A histidine on a strand near the start of the target's chain is the landmark of this site, with a ring that can both take hydrogen bonds and lie against oily side chains. The target is UPF0235 protein A2Z14_09220 from Chloroflexota, and the binder is a helical minibinder of 74 residues. Nothing here is measured in a lab: every structure and outcome is computed.

Target: MRNFRLHDGKHGAALTIRVTPRARKTEFSGIMEDGTIRIRISAPPVEGKANKALIHFLSKVLKVRKNRIEIVAGEKSLDKIVSILDMTAEQVQERIMEHFQFK

Starting binder: SSQKEIYRAAVKIAEKFMEARSSGAKLSRSEYEEARSKLKKLLAEAENLPNPDPRLINLLEFAIEMVEQMMREQ

Predicted complex (target, then binder):
């Protein structure tokens, strides 16, 4: 069974995300072999629109305010490191699994 | 500020290793060791700031773990 690539840090969790922009809808689309979470984003990859949509989507899935979520690396890349303050990696994994019911 | 400089350095290293992992590129053992050493120094510097940014701490901790995991996979 593949696990998400999640980090449990002093101040929260972090994870890697691969974004596919210009999708018809925003949704999880899989987990890569290295544990990176694939997410489709309905926004174009311009002027931070895809990044804003990603943060909004994660805020809804994780049930935390957007200011707890930040793209800390890969801001201009499809591969991103995302920080989620004040959540454990276990909590993040539970919320993602609960929301999307991976099978 | 010194926080911005630490952040830029951390991002540069993290993005290099994310790119290598994503593309399947092989990096040398010394490149992994140098990155880990630099990231650990950056983490110590960030932790010694008067008001450390928790997001920067998360990035540095994640980047160290990522590099160490990639070293183990060699």
């Amino acid at each position: 069974m593949r696990n998400f690539r999640l980090h449990d840090g002093k101040h929260g969790a972090a994870l890697t995300i691969r974004v596919t922009p210009r999708a018809r809808k925003t949704e999880f689309s899989g987990i890569m072999e290295d544990g990176t979470i694939r997410i489709r984003i309905s926004a174009p990859p311009v002027e931070g629109k895809a990044n804003k949509a990603l943060i909004h989507f994660l805020s809804k899935v994780l049930k935390v305010r957007k200011n707890r979520i930040e793209i800390v690396a890969g801001e201009k890349s499809l591969d991103k490191i995302v920080s989620i303050l004040d959540m454990t990696a276990e909590q993040v994994q539970e919320r993602i699994m609960e929301h999307f019911q991976f099978k | 500020s010194s926080q911005k400089e630490i952040y830029r350095a951390a991002v540069k290293i993290a993005e290099k290793f994310m790119e290598a992992r994503s593309s399947g590129a092989k990096l040398s053992r010394s490149e992994y060791e140098e990155a880990r050493s630099k990231l650990k120094k950056l983490l110590a510097e960030a932790e010694n700031l008067p008001n450390p940014d928790p997001r920067l701490i998360n990035l540095l901790e994640f980047a160290i773990e990522m590099v160490e995991q990639m070293m183990r996979e060699q």

That histidine is H7. The binder's first and third helices lie across a sheet that also carries the target's V72, I81 and L85, with acidic E70, E75 and D79 nearby. Each mutant is compared with the reference, the best design so far. Swaps are always in the binder.

## Mutant 1: positions 55, 58 and 61

The swaps are R to T at position 55, N to H at 58 and E to Q at 61. R55 forms a salt bridge with the target's E70, while N58 and E61 hydrogen-bond to its S83 and K10 backbone, respectively. The mutant is a far poorer predicted binder. H58 and Q61 find other partners around the target's H7, but those three links vanish, which may be too much to lose together.

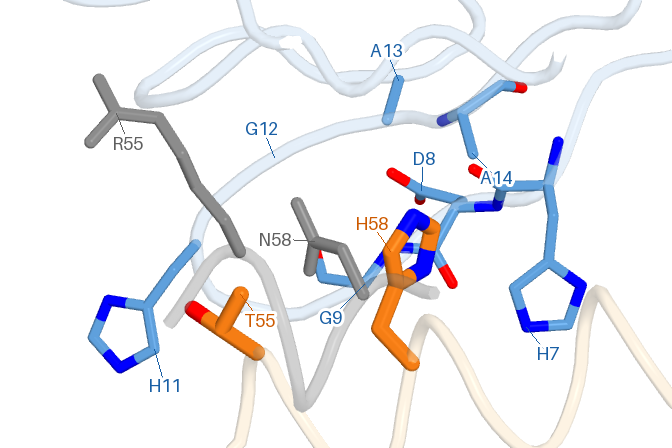
N58H and R55T near target H7, D8, G9 and H11, with old side chains gray, new ones orange and target residues blue. Throughout, dashed lines are the polar contacts of just the one model drawn; some don't hold up in repeat predictions, and the text doesn't count them.

## Mutant 2: positions 7, 15 and 62

Here Y goes to D at position 7, E to H at 15 and F to L at 62. Y7 and E15 hydrogen-bond to the target's backbone at V72 and G74, and F62 rests against its H7, A14, L15 and I81. Computed binding drops steeply. No reliable bound arrangement emerges, so contacts cannot single out a culprit.

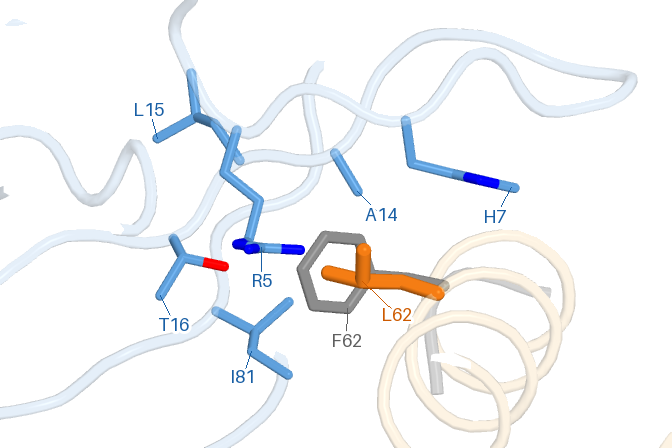
F62L with target H7, A14, L15 and I81.

## Mutant 3: positions 7 and 21

This mutant changes Y to R at position 7 and R to Q at 21. Y7 bonds to the target's V72 backbone, and R21 pairs with its D34 but sits near its positive R5. The pair is predicted to strengthen binding and becomes the reference. R7 forms a salt bridge with E70, while neutral Q21 keeps touching D34 without repelling R5. Either could explain the gain.

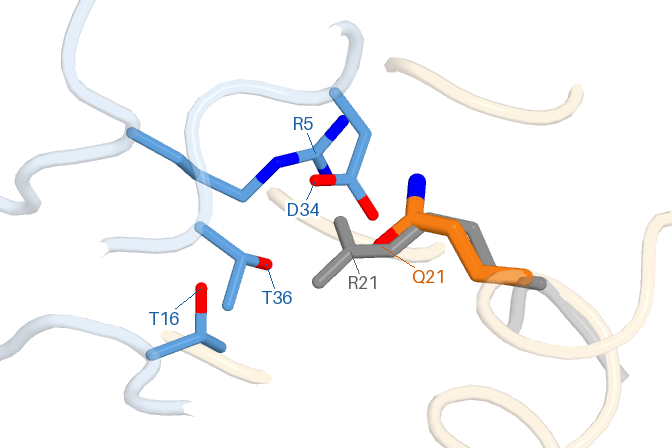
R21Q among target R5, T16, D34 and T36.

## Mutant 4: positions 7 and 58

R to E at position 7 comes with N to D at 58. R7 pairs with the target's E70, and N58 touches its H11 and bonds to S83. These swaps are expected to reduce affinity greatly. E7 faces a like charge in E70, and D58 only grazes the target, losing the S83 bond. Both acids look badly placed.

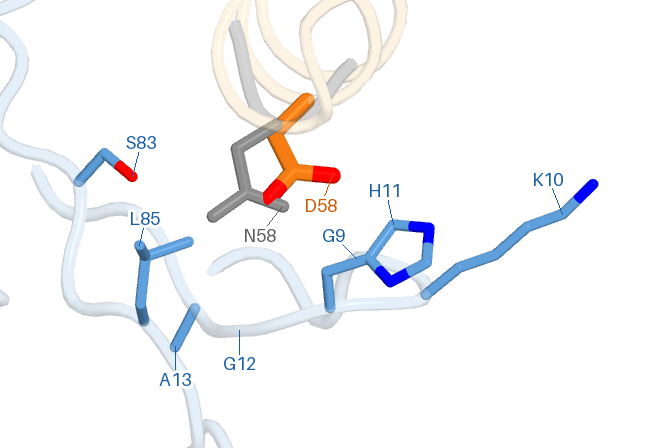
N58D near target H11, G12 and S83.

## Mutant 5: positions 7, 14 and 69

The swaps are R to E at position 7, A to S at 14 and Q to F at 69. R7 holds the bridge to the target's E70, the binder's A14 brushes target A73 and I81, and Q69 brushes target R5. Computed binding goes down. S14 changes little and F69 settles against R5, leaving repulsion between E7 and E70 as the likeliest cause.

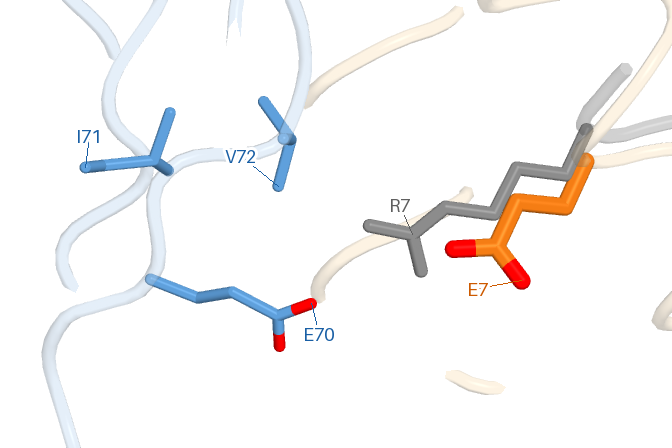
R7E beside target E70, I71 and V72.

## Mutant 6: positions 47, 57 and 61

E becomes P at position 47, I becomes V at 57 and E becomes A at 61. E47 pairs with the target's K10, I57 touches its H11, and E61 bonds to its H7 and K10 backbone. The result is a much poorer predicted binder. V57 still reaches H11, but P47 and A61 make no lasting contact. Beyond the lost polar links, proline may disturb the second helix.

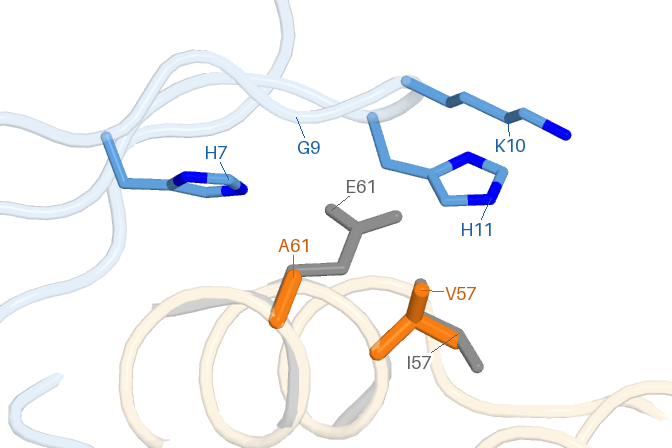
E61A and I57V with target H7, G9, K10 and H11.

## Mutant 7: positions 11 and 55

Here V goes to K at position 11 and R to V at 55. V11 only skims the target's V72, while R55 bridges to its E70, bonds to the N67 backbone and touches L85. The change is expected to enhance affinity, and this is the new reference. K11 reaches A73 and forms a salt bridge with E75, and V55 stays against E70 and L85. With R7 already serving E70, the positive charge may be more useful at 11.

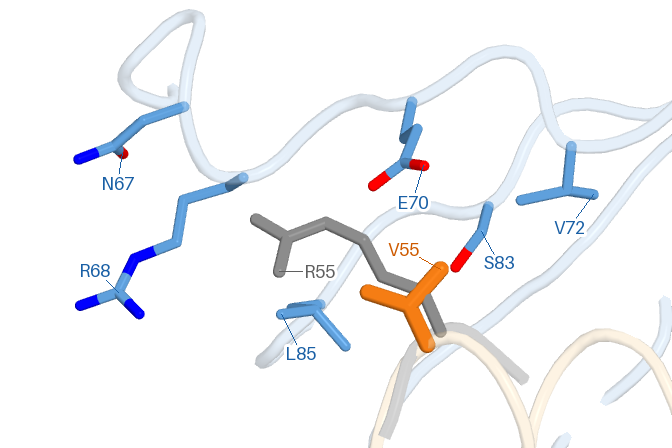
R55V near target N67, E70, V72 and L85.

## Mutant 8: positions 18 and 62

The swaps are M to L at position 18 and F to L at 62. M18 lies against the target's A73, D79, K80 and I81, and F62 spans a patch including its H7, A14, L15 and I81. Computed binding is about level, so the reference stays. L18 keeps the same neighbors, but the binder shifts and L62 moves toward target A13 and S83. New contacts, including a bridge from K11 to E70, may offset those lost.

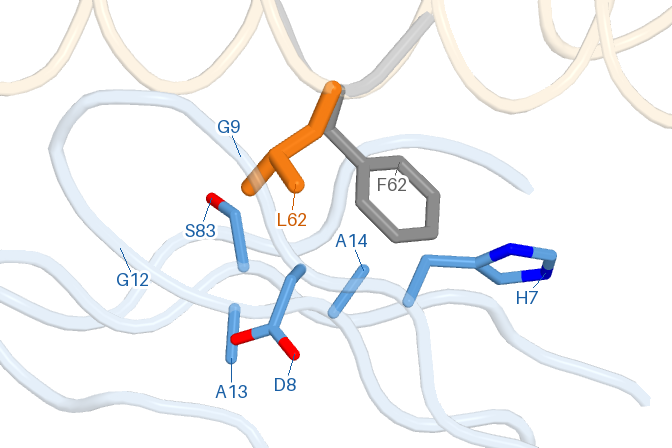
F62L near target G9, A13, A14 and S83, with the old binder laid onto the new pose.

## Mutant 9: positions 18, 58 and 61

M to L at position 18 now joins N to L at 58 and E to A at 61. M18 touches the target's A73 and D79 through I81, N58 bonds to its S83 and A13 backbone, and E61 to its H7 and K10 backbone. Predicted affinity hardly moves, and the reference holds. L18 loses A73, L58 lies against target G12 and A13, and A61 still touches H7. Nonpolar contact apparently can stand in for these hydrogen bonds.

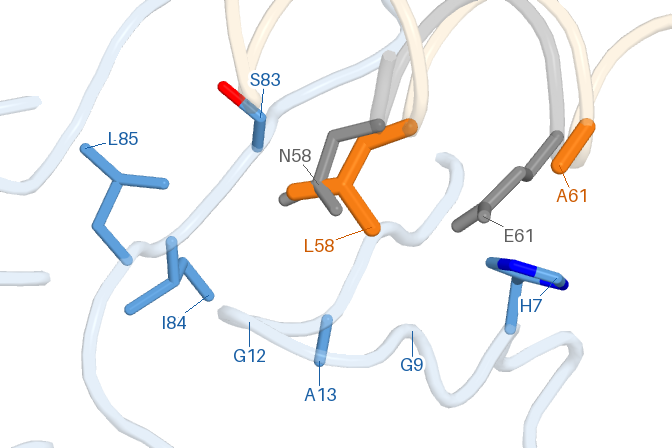
N58L and E61A with target H7, G12, A13 and S83.

## Mutant 10: positions 47 and 65

This mutant changes E to Q at position 47 and E to N at 65. E47 bridges to the target's K10, and E65 hydrogen-bonds to its H7. The pair is predicted to weaken binding. Neither amide holds a steady contact, and the binder's E61 also lets go of H7. Losing charge at both positions, and reach at 65, plausibly loosens this edge.

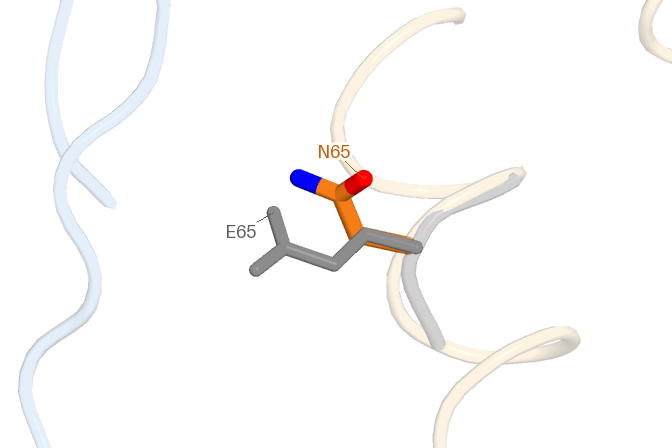
E65N, with the old binder laid onto the new pose and no target residue near enough to draw.

## Mutant 11: positions 15 and 62

E goes to D at position 15 and F to L at 62. E15 bonds to the target's G74 backbone, close to its acidic E75, and F62 covers the patch from H7 to I81. Computed binding is essentially unchanged, as is the reference. D15 keeps the backbone bond, which may be why the shorter acid is tolerated. The binder shifts much as in mutant 8, with L62 against target A13, A14 and S83.

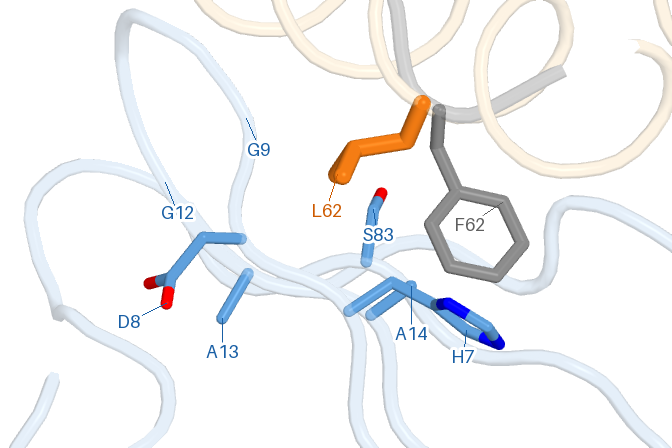
F62L near target A13, A14 and S83, with the old binder laid onto the new pose.

## Mutant 12: positions 11, 57 and 61

The swaps are K to Y at position 11, I to N at 57 and E to H at 61. K11 pairs with the target's E75, I57 touches its H11, and E61 bonds to its H7. Computed binding falls a long way. In a shifted pose, Y11 hydrogen-bonds to E70, N57 loses contact and H61 only grazes target G9 and K10. Loosening both helices at once is a likely reason.

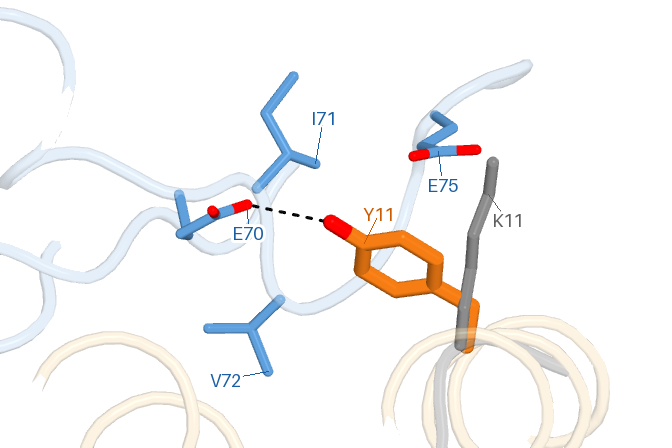
K11Y near target E70, V72 and E75, with the old binder laid onto the new pose.

## Mutant 13: positions 14 and 22

A becomes M at position 14 and S becomes K at 22. The binder's A14 lightly touches target A73 and I81, and S22 hydrogen-bonds to target D79. The mutant is expected to reduce affinity sharply. M14 reaches I81, but K22 makes no salt bridge with D79, and the binder's E15 and M18 lose contact with A73. The longer side chains may prop the first helix away.

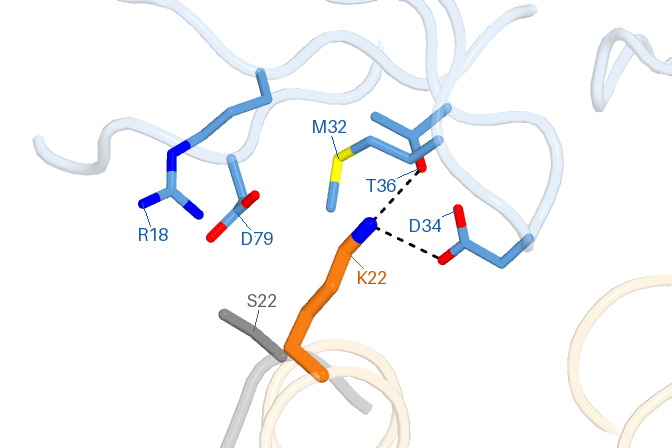
S22K near target R18, D34 and D79.

## Mutant 14: positions 14, 15 and 21

A to M at position 14 comes with E to Q at 15 and Q to W at 21. The binder's A14 skims target A73 and I81, E15 bonds to the target's G74 backbone, and Q21 bonds to its R5 and touches D34. This is a poorer predicted binder. The pose shifts, with M14 on A73, Q15 bonding to the E75 backbone and W21 only brushing R5. Added bulk may unseat the binder, whose P54 and I57 leave target H11.

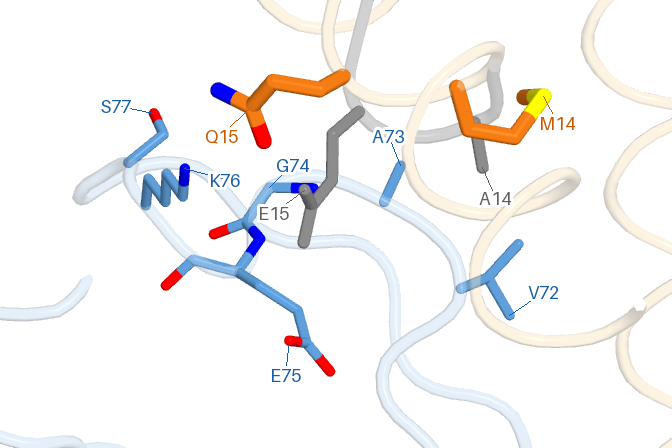
E15Q and A14M near target A73, E75 and K76, with the old binder laid onto the new pose.

## Mutant 15: positions 18, 58 and 62

The swaps are M to L at position 18, N to L at 58 and F to L at 62. M18 and F62 both touch the target's I81, and N58 bonds to its S83 and A13 backbone. Computed binding goes up, making this the reference. L18 now reaches target T16, L58 covers G12, A13 and S83, and L62 keeps most of the old ring's neighbors. Only L58 separates this from mutant 8, so it helps in this company, perhaps by extending the nonpolar face.

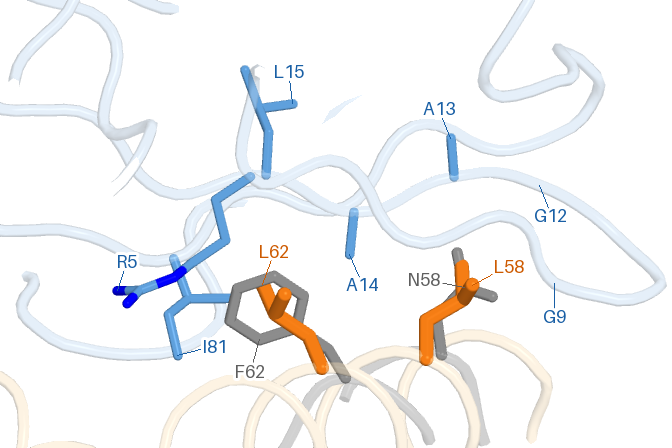
F62L and N58L with target G12, A13, A14, L15 and I81.

## Mutant 16: positions 7, 11 and 15

Here R goes to M at position 7, K to Y at 11 and E to Y at 15. R7 and K11 pair with the target's E70 and E75, and E15 bonds to its G74 backbone. The trio is predicted to weaken binding severely, and no dependable pose is found. Removing the charges behind both salt bridges is a plausible cause.

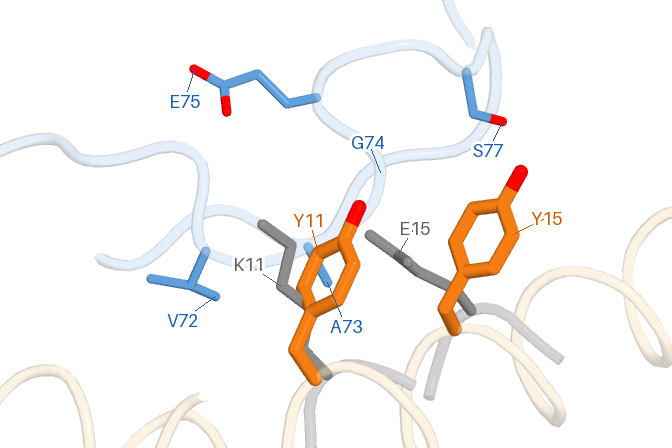
K11Y and E15Y near target A73, G74 and E75.

## Mutant 17: positions 7 and 18

This mutant changes R to V at position 7 and L to K at 18. R7 bridges to the target's E70, and L18 nestles against its T16, D79, K80 and I81. It is a far poorer predicted binder, with no trustworthy placement on the target. Valine cannot form the bridge, and lysine may bring charge into a spot that prefers a nonpolar side chain.

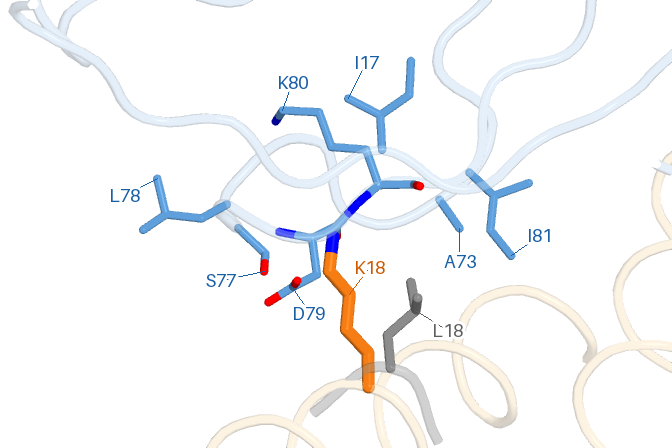
L18K near target D79, K80 and I81, with the mutant laid onto the earlier design's pose.

## Mutant 18: positions 14 and 62

The swaps are A to F at position 14 and L to M at 62. The binder's A14 grazes target A73 and I81, while L62 touches target R5, H7, A14, L15 and I81. Computed binding goes down steeply. F14 presses against A73 and I81, M62 loses R5 and L15, and the binder's E15 loses its packing against A73 and G74. The ring may crowd the interface, though neither swap is tested alone.

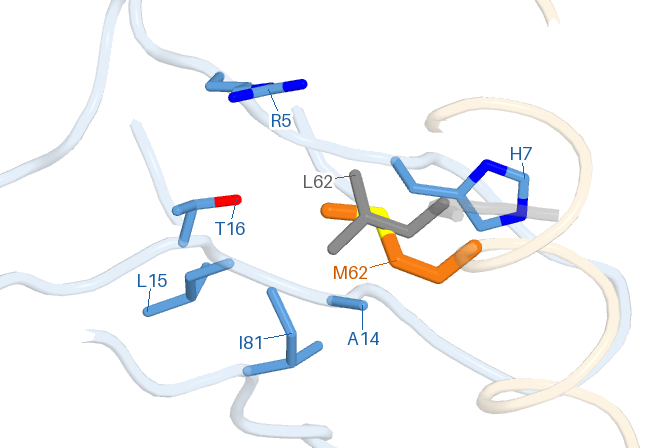
L62M with target R5, H7, A14, L15 and I81.

## What this target wants

The best design is mutant 15, a far better predicted binder than the start, with a confidently modelled interface. It carries Y7R, R21Q, V11K, R55V, M18L, N58L and F62L.

Final binder: SSQKEIRRAAKKIAEKFLEAQSSGAKLSRSEYEEARSKLKKLLAEAENLPNPDPVLILLLELAIEMVEQMMREQ

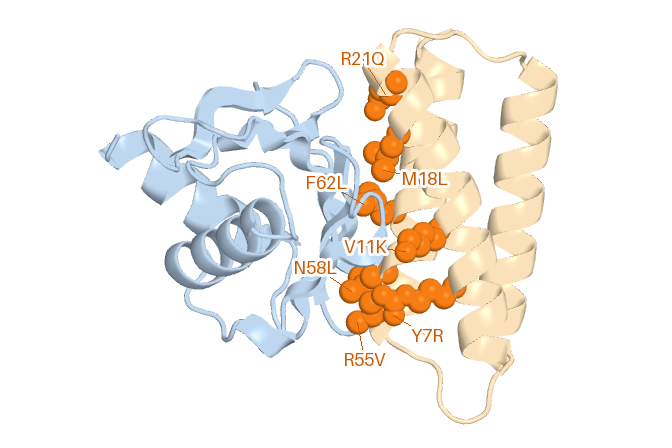
The final complex, with the target pale blue, the binder pale orange and side chains that differ from the start as orange spheres.

The predictions favor a nonpolar center with polar edges. Leucines at binder positions 18, 58, 59 and 62, with valine at 55, cover the sheet around the target's A13, A14, V72, I81 and L85. Positive side chains at binder positions 7 and 11 meet the target's E70 and E75, and an acid at 15 bonds to its G74 backbone. Neutral Q21 and small S22 suit the target's R5, D34 and D79, while glutamates at 61 and 65 hold its H7, though 61 accepts alanine in one setting.

The predictions disfavor acids at binder positions 7 and 58, lysine at 18 or 22, tyrosine at 11, and anything larger than alanine at 14. Since every mutant combines swaps, these preferences are inferred, and they are best trusted alongside the neighbors they were modelled with.